Side-chain preferences of a nanobody against a DUF721 protein

The target is a DUF721 domain-containing protein from Kosmotoga, and the sequence used may be just one domain of it. The site is largely helical, with a hydrophobic face bordered by polar residues on neighbouring loops and a strand.

Target sequence: MKWNHQSLDKIFESLSGSNPFFKKLKVLLLQNNWEKIVGTPNAMHTQIENFFDGKLFVSADDGVWLNELRMREKEILKRIHEELHGDFVRKIIFIPKKSK

Starting nanobody: QVQLQESGGGLVQAGGSLRLSCAASGGTFSSYYMAWFRQAPGKAREFAAGISPSGSDTDYEDSVKGRFTISRDNAKNTMYLQMNSLKPEDTAVYYCAAIELRRDGSGRITGLTEYWGKGTQVTVSS

Modelled complex:
């Protein structure tokens, strides 16, 4: 079979952090490891919505979970940096989850 | 399930132009991030150009900036790569890629799925 493809995951891993197109995709995929980053209770009630201009947009079911994340923002940013191997996310913006 | 088919490759003299097309079937084209990758003989496959689902954001590898233009027509489920001022070092197999961000029913991102074309050969002679 004349198939000359590579998994995008492998190419994705080999790219430097300077490509904005893949940087956004890498950051949005933090959702797959979100529990590792914020802990189980927070991960069950929050989710990543968007990323642009160094800002990670995170929503929650209830303001109590947003307040928890706000208090831990510096710790969470440090874990995000470790996960991404880069300082792409500079701030987390907490928003209410749009219902329905 | 998504099938991607490239066309427009071929042999061209240095300084010439080619327009590559990538036609998509199946799936929801307007929701995909689209990209062109290329692989020169003996080298790893590398990113060349990318475009957001709406077409509002584009990006290019440094060596092709100003010479290549990526575009898409969501009504025709087709992405394009206009390649101008071609150089022998642009010789490669060019691959179309579609990237779907997967979401569950609550809108939570669960991963991504990648789709690849079979590639089209571009050969630039001196």
């Amino acid at each position: 079979m004349k198939w000359n493809h590579q998994s995008l995951d492998k190419i994705f891993e080999s790219l430097s952090g300077s490509n904005p197109f893949f940087k956004k995709l890498k950051v949005l995929l933090l959702q797959n490891n979100w529990e590792k980053i914020v802990g189980t209770p927070n991960a069950m009630h929050t989710q990543i919505e968007n990323f642009f201009d160094g800002k990670l947009f995170v929503s929650a079911d209830d303001g109590v979970w947003l307040n928890e994340l706000r208090m831990r923002e510096k710790e969470i940013l440090k874990r995000i940096h470790e996960e991404l191997h880069g300082d792409f996310v500079r701030k987390i913006i907490f928003i209410p989850k749009k219902s329905k | 399930q998504v099938q991607l088919q490239e066309s427009g490759g071929g042999l061209v003299q240095a300084g010439g132009s080619l327009r590559l097309s990538c036609a998509a079937s199946g799936g929801t084209f307007s929701s995909y991030y689209m990209a062109w990758f290329r692989q020169a003989p003996g080298k790893a496959r590398e990113f060349a150009a990318g475009i957001s689902p709406s077409g509002s954001d584009t990006d290019y590898e440094d060596s092709v900036k100003g010479r290549f233009t990526i575009s898409r027509d969501n009504a025709k489920n087709t992405m394009y790569l206009q390649m101008n001022s071609l150089k022998p070092e642009d010789t490669a197999v060019y691959y179309c890629a579609a990237i779907e961000l997967r979401r569950d029913g609550s809108g939570r991102i669960t991963g991504l799925t990648e789709y690849w074309g079979k590639g089209t050969q571009v050969t630039v002679s001196s």

Numbering runs sequentially along each chain and follows no antibody scheme. All structures and binding effects here are model predictions, and experiments might show otherwise. Every substitution is in the nanobody, and each step is compared with the working design, the best up to that point.

The first step puts leucine in place of Ile99 in CDR3, and the model rates the result more likely to bind. Isoleucine lies against target Leu8, Phe21 and Leu25, whereas leucine meets Phe22. The binder's Leu101 also gains target Leu29, while its Phe37 loses target Leu8. Branching further from the backbone may suit this hydrophobic surface. Leu99 enters the working design.

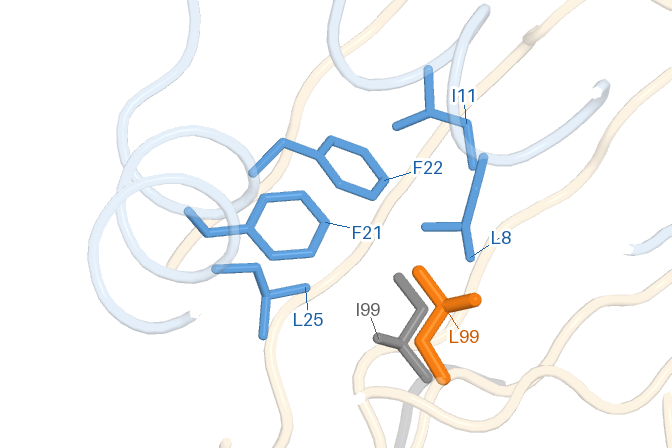
Leucine in place of Ile99 near target Leu8, Phe21, Phe22 and Leu25, with the old side chain gray, the new one orange and target residues blue. The close-ups each come from a single predicted structure, whose polar contacts are dashed; the discussion ignores those that don't recur across predictions.

The next step has leucine in place of Ile51, phenylalanine for Ser52, isoleucine for Arg103 and serine for Gly111. Predicted binding becomes far less likely. In CDR2, Ser52 rests on target Phe21, while the other three original residues only graze the target. A ring at 52 might crowd Phe21, but the model cannot place the variant reliably, and no substitution can be singled out.

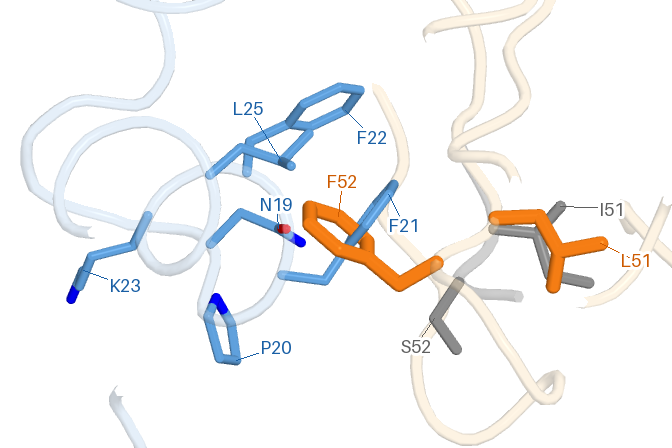
Phenylalanine for Ser52 and leucine for Ile51, overlaid on the earlier pose near target Pro20, Phe21 and Phe22.

With threonine in place of Gly50, leucine for Arg103, tyrosine for Ser106 and phenylalanine for Gly107, the nanobody is much less likely to bind, by the model. Gly50 skims target Phe21, and Gly107 skims target Gln47, to which Ser106 makes a backbone hydrogen bond. No dependable complex emerges, perhaps because the glycine positions have little spare room.

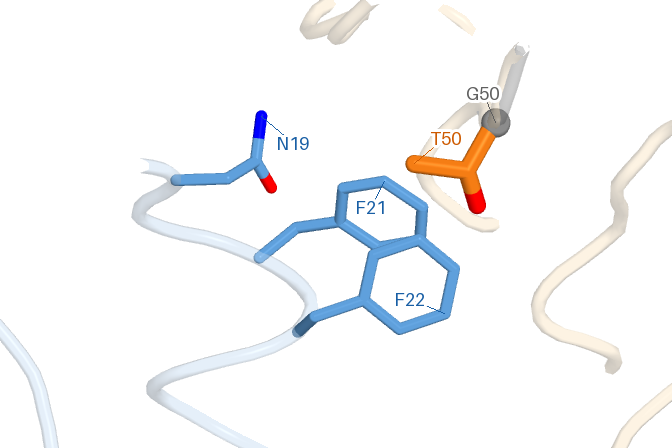
Threonine for Gly50, superposed on the earlier pose beside target Asn19, Phe21 and Phe22.

Histidine in place of Arg108, on its own, sharply lowers the modelled likelihood of binding. This CDR3 arginine lies along target Gln31 and Gln47 and hydrogen-bonds to the backbone of Thr46. The variant's position is uncertain, and the shorter histidine may be unable to span this polar patch.

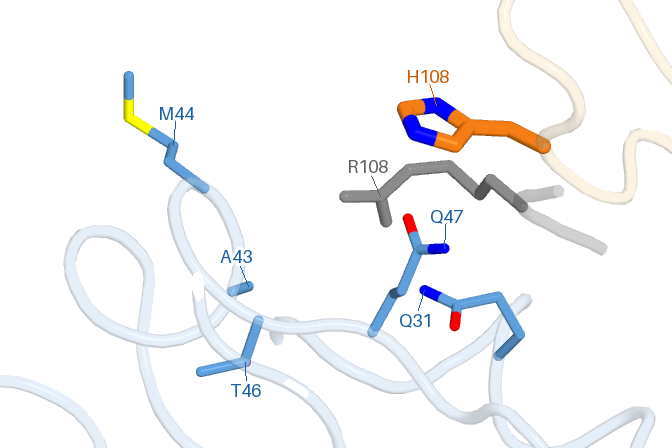
Histidine for Arg108, overlaid on the earlier pose among target Gln31, Thr46 and Gln47.

Tyrosine in place of Leu112 leaves a design that the model finds far less likely to bind. The CDR3 leucine nestles among target Leu8, Phe12 and Leu29, and tyrosine yields no reliable arrangement. A rigid ring with a polar hydroxyl plausibly fits this greasy recess poorly.

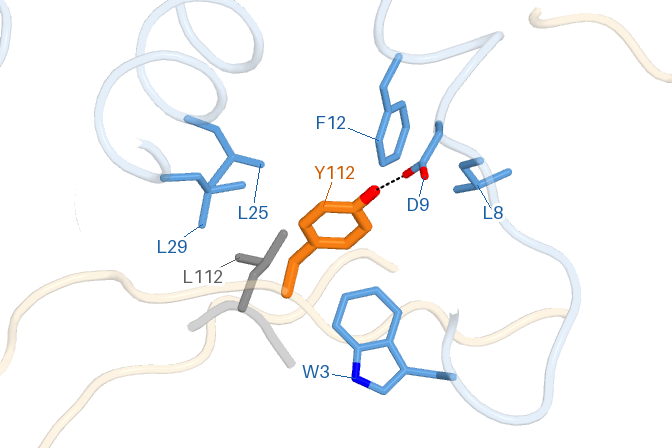
Tyrosine for Leu112 near target Leu8, Phe12 and Leu29.

Another step combines lysine in place of Tyr33, serine for Pro53, isoleucine for Leu99 and arginine for Glu114. By the model, binding is much less likely. Lys33 keeps the tyrosine's partners, target Phe21 and Leu25, and Ile99 reaches Phe12 and Phe21 as well as Phe22. Arg114 trades target Asn4 and Leu8 for Phe12 and a salt bridge to Asp9. These contacts do not explain so large a fall, although lysine's charge beside hydrophobic residues could be costly.

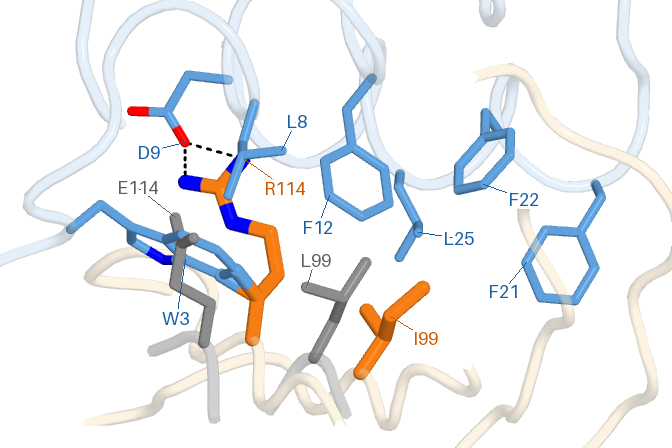
Arginine for Glu114 and isoleucine for Leu99 near target Asp9, Phe12, Phe21 and Phe22.

When the only substitution is threonine in place of Gly107, the predicted chance of binding drops steeply. Glycine hardly meets target Gln47, yet the variant cannot be docked with confidence. The loop may need a backbone shape, or a closeness to the target strand, that threonine disfavors.

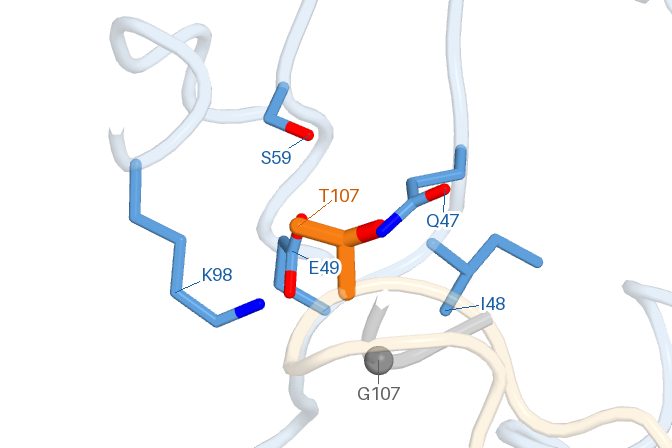
Threonine for Gly107, superposed on the earlier pose by target Gln47, Ile48 and Glu49.

Arginine in place of Tyr33 comes with tyrosine for Gly50, tyrosine for Leu101 and tryptophan for Glu114, and the model judges binding far less likely. The original residues collectively cover target Leu8, Phe21, Leu25, Leu28 and Leu29. No trustworthy complex results, possibly because new rings and a charge overfill or mismatch this face.

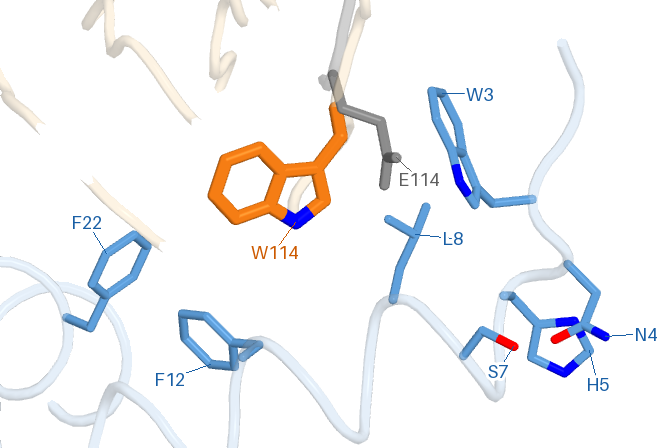
Tryptophan for Glu114 near target Trp3, Asn4 and Leu8.

A variant with isoleucine in place of Tyr33, glutamine for Asp59, tyrosine for Ser106 and methionine for Gly111 is much less likely to bind in the model. Tyr33 and Asp59 both touch target Phe21, and Asp59 hydrogen-bonds to target Asn19. The new placement is too uncertain to show which change matters.

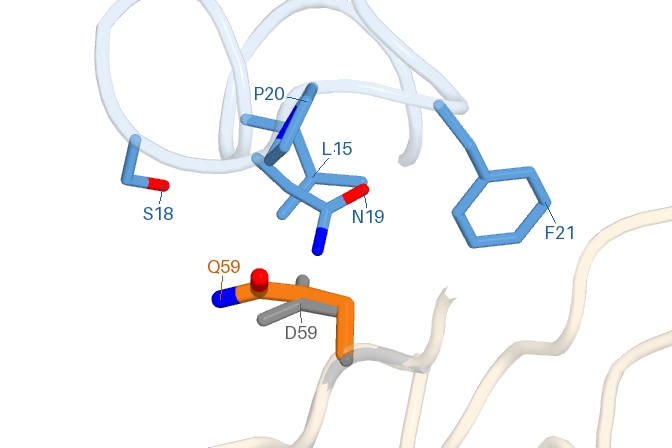
Glutamine for Asp59, overlaid on the earlier pose near target Asn19, Pro20 and Phe21.

Glutamine in place of Gly50, phenylalanine for Ser52, leucine for Thr58 and lysine for Arg103 together make modelled binding far less likely. Thr58 has no lasting contact and Arg103 only brushes target Glu49, but the small residues at 50 and 52 face target Phe21. Crowding there is a plausible cause, though no firm structure confirms it.

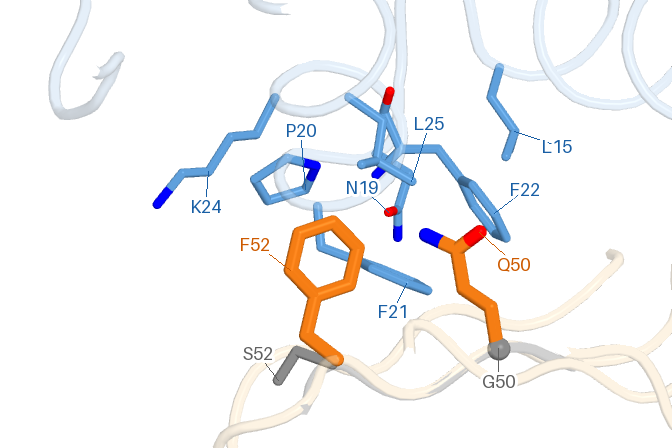
Glutamine for Gly50 and phenylalanine for Ser52, superposed on the earlier pose around target Phe21 and Phe22.

The following step places leucine at Gly50, phenylalanine at Ile51, asparagine at Leu101 and histidine at Arg108. The computed prospect of binding falls a long way, and the model settles on no clear complex. Leu101's hydrophobic contact with target Leu28 and Leu29 is at stake, but His108 alone already produces a large loss.

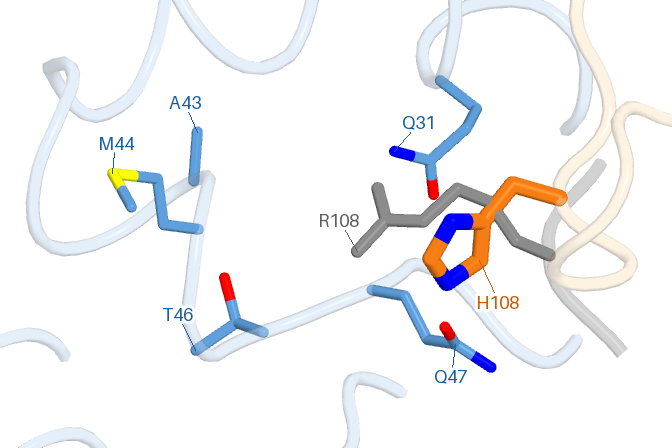
Histidine for Arg108, overlaid on the earlier pose near target Gln31, Ala43, Thr46 and Gln47.

Threonine in place of Glu114 leaves the design about as likely to bind, by the model. It keeps contact with target Leu8 and gives up Asn4, which suggests that this CDR3 position does not need its negative charge. The working design retains glutamate.

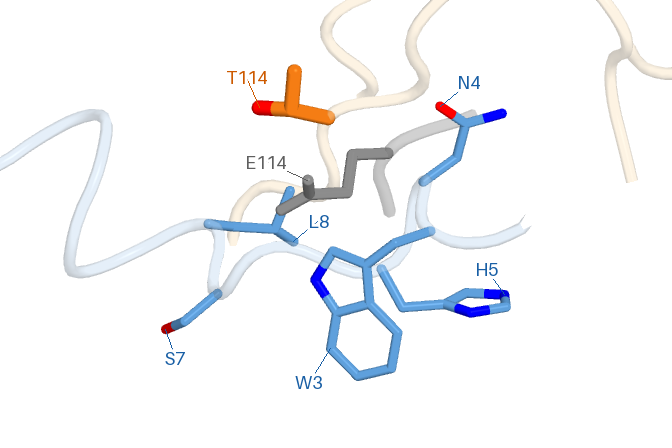
Threonine for Glu114 beside target Asn4 and Leu8.

With alanine in place of Ser106, the predicted likelihood of binding is essentially unchanged. The hydrogen bond to target Gln47 survives because it uses the binder's backbone, so the hydroxyl appears dispensable. Serine stays.

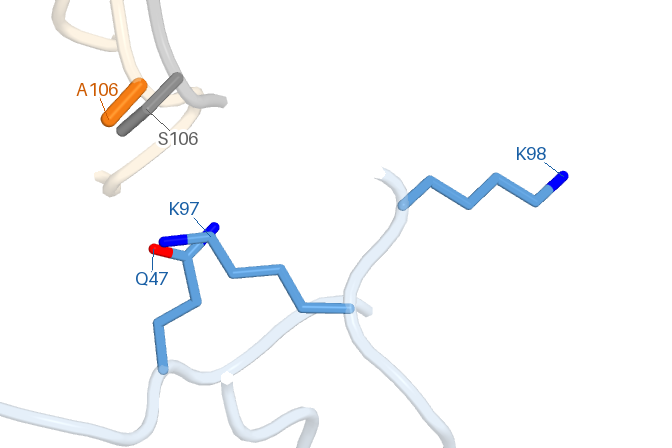
Alanine for Ser106 near target Gln47 and Lys97.

Threonine in place of Asp59 makes the nanobody more likely to bind, according to the model. This CDR2 position gives up its hydrogen bond to target Asn19 and now lies against Pro20 and Phe21, while the binder's Ala35 and Leu99 also gain Phe21. An uncharged residue with a methyl group probably suits these rings better than a carboxylate. Thr59 is carried forward.

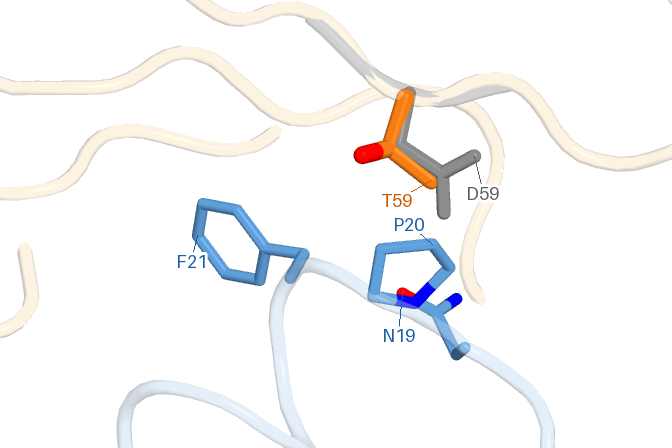
Threonine for Asp59 by target Asn19, Pro20 and Phe21, with the old binder laid onto the new pose.

A further step brings leucine in place of Tyr32, serine for Pro53, phenylalanine for Leu99 and leucine for Glu114. The model considers this design more likely to bind. Phe99 adds target Phe22 and Leu25 to Leu8 and Phe21, Leu114 stays on target Leu8, and positions 32 and 53 make no persistent contact. The binder's Arg45 and Thr59 gain hydrogen bonds with target Gln6 and Phe21, though contacts with target Ile11 and Leu29 are lost. Fuller hydrophobic packing may explain the gain, but this step cannot divide the credit. All four substitutions join the working design.

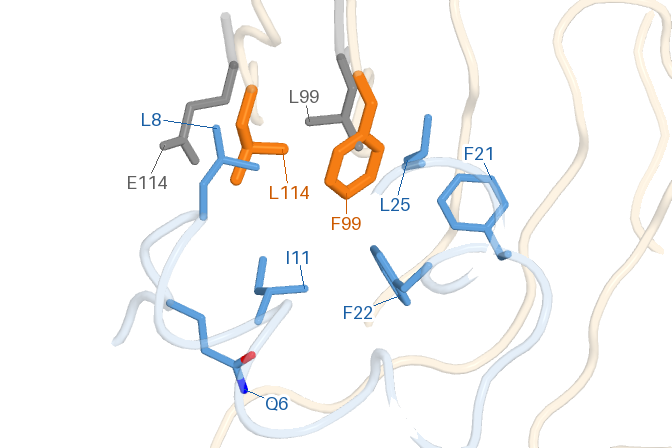
Phenylalanine for Leu99 and leucine for Glu114 near target Leu8, Phe21, Phe22 and Leu25.

Isoleucine in place of Phe99 lowers the modelled chance of binding. It still touches target Phe21, Phe22 and Leu25 but misses Leu8. The binder's Arg45 loses its bond to target Gln6, and its Arg108 approaches the like-charged target Lys97. New contacts with target Ile11 and Asn32 evidently do not compensate. Phenylalanine seems to fill the space better, and it remains.

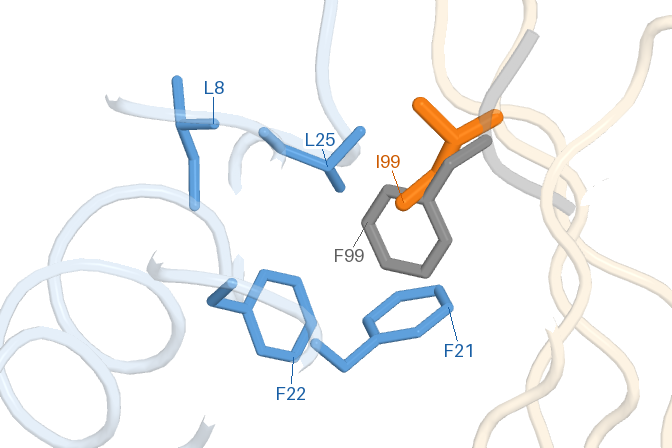
Isoleucine for Phe99 among target Leu8, Phe21, Phe22 and Leu25.

With tyrosine in place of Arg108, the design is less likely to bind, by the model. Tyrosine keeps target Gln31 and the hydrogen bonds to the backbone of Ala43 and Thr46, but loses Gln47, and the binder's Arg45 loses target Gln6. Its longer reach may explain why it holds a pose where histidine does not, yet arginine appears to cover the patch more fully and is retained.

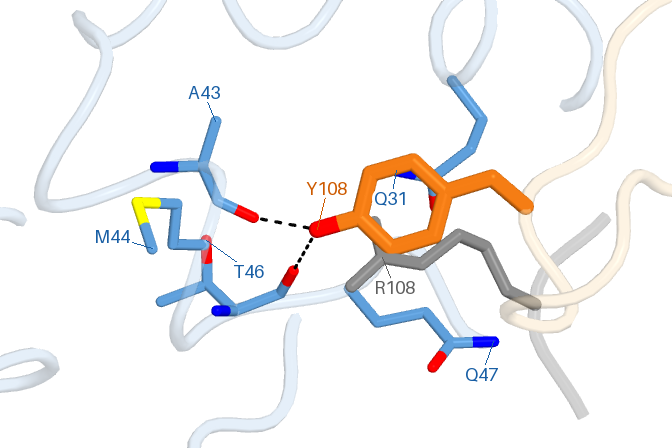
Tyrosine for Arg108 near target Gln31, Ala43, Thr46 and Gln47.

Alanine in place of Thr59, tryptophan for Arg103, threonine for Arg108 and asparagine for Gly111 give a variant predicted to be far less likely to bind. No convincing complex forms. Shortening both 59 and 108 plausibly weakens the hold on target Phe21 and on the patch around Thr46, although the effects cannot be separated.

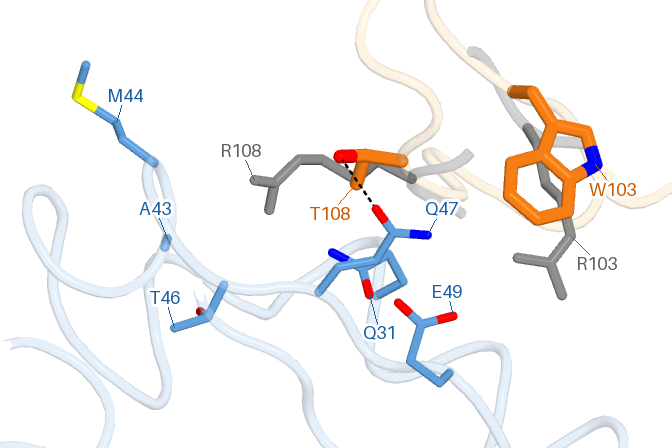
Threonine for Arg108 and tryptophan for Arg103 near target Thr46, Gln47 and Glu49.

The best design overall differs from the start by Leu32, Ser53, Thr59, Phe99 and Leu114. The model places it confidently and finds it far more likely to bind than the starting nanobody.

Final nanobody: QVQLQESGGGLVQAGGSLRLSCAASGGTFSSLYMAWFRQAPGKAREFAAGISSSGSDTTYEDSVKGRFTISRDNAKNTMYLQMNSLKPEDTAVYYCAAFELRRDGSGRITGLTLYWGKGTQVTVSS

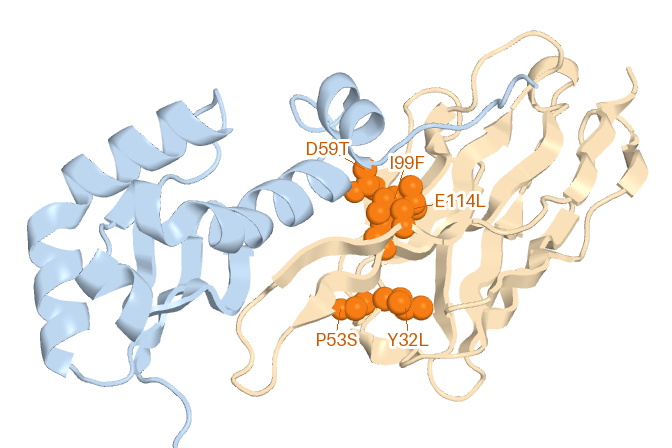
The whole final complex, with the target pale blue, the binder pale orange and the side chains that differ from the start as orange spheres.

The predictions favor hydrophobic cover for the target's helical face. In the binder, this means phenylalanine at 99 across target Leu8, Phe21, Phe22 and Leu25, leucine at 112 against Phe12 and Leu29, and uncharged threonine at 59 beside Pro20 and Phe21. The binder's Tyr33, Phe37, Phe47 and Ile109 extend this cover, though none is tested alone. At the polar edge, the model prefers a long hydrogen-bond donor at 108, with arginine the best tried, and glycine at 107. Position 106 accepts serine or alanine, and 114 needs no charge. The predictions argue against isoleucine at 99, threonine at 107, histidine or tyrosine at 108, and tyrosine at 112. Larger residues at 50, 52 and 111 also accompany heavy predicted losses, but only in combination with other substitutions.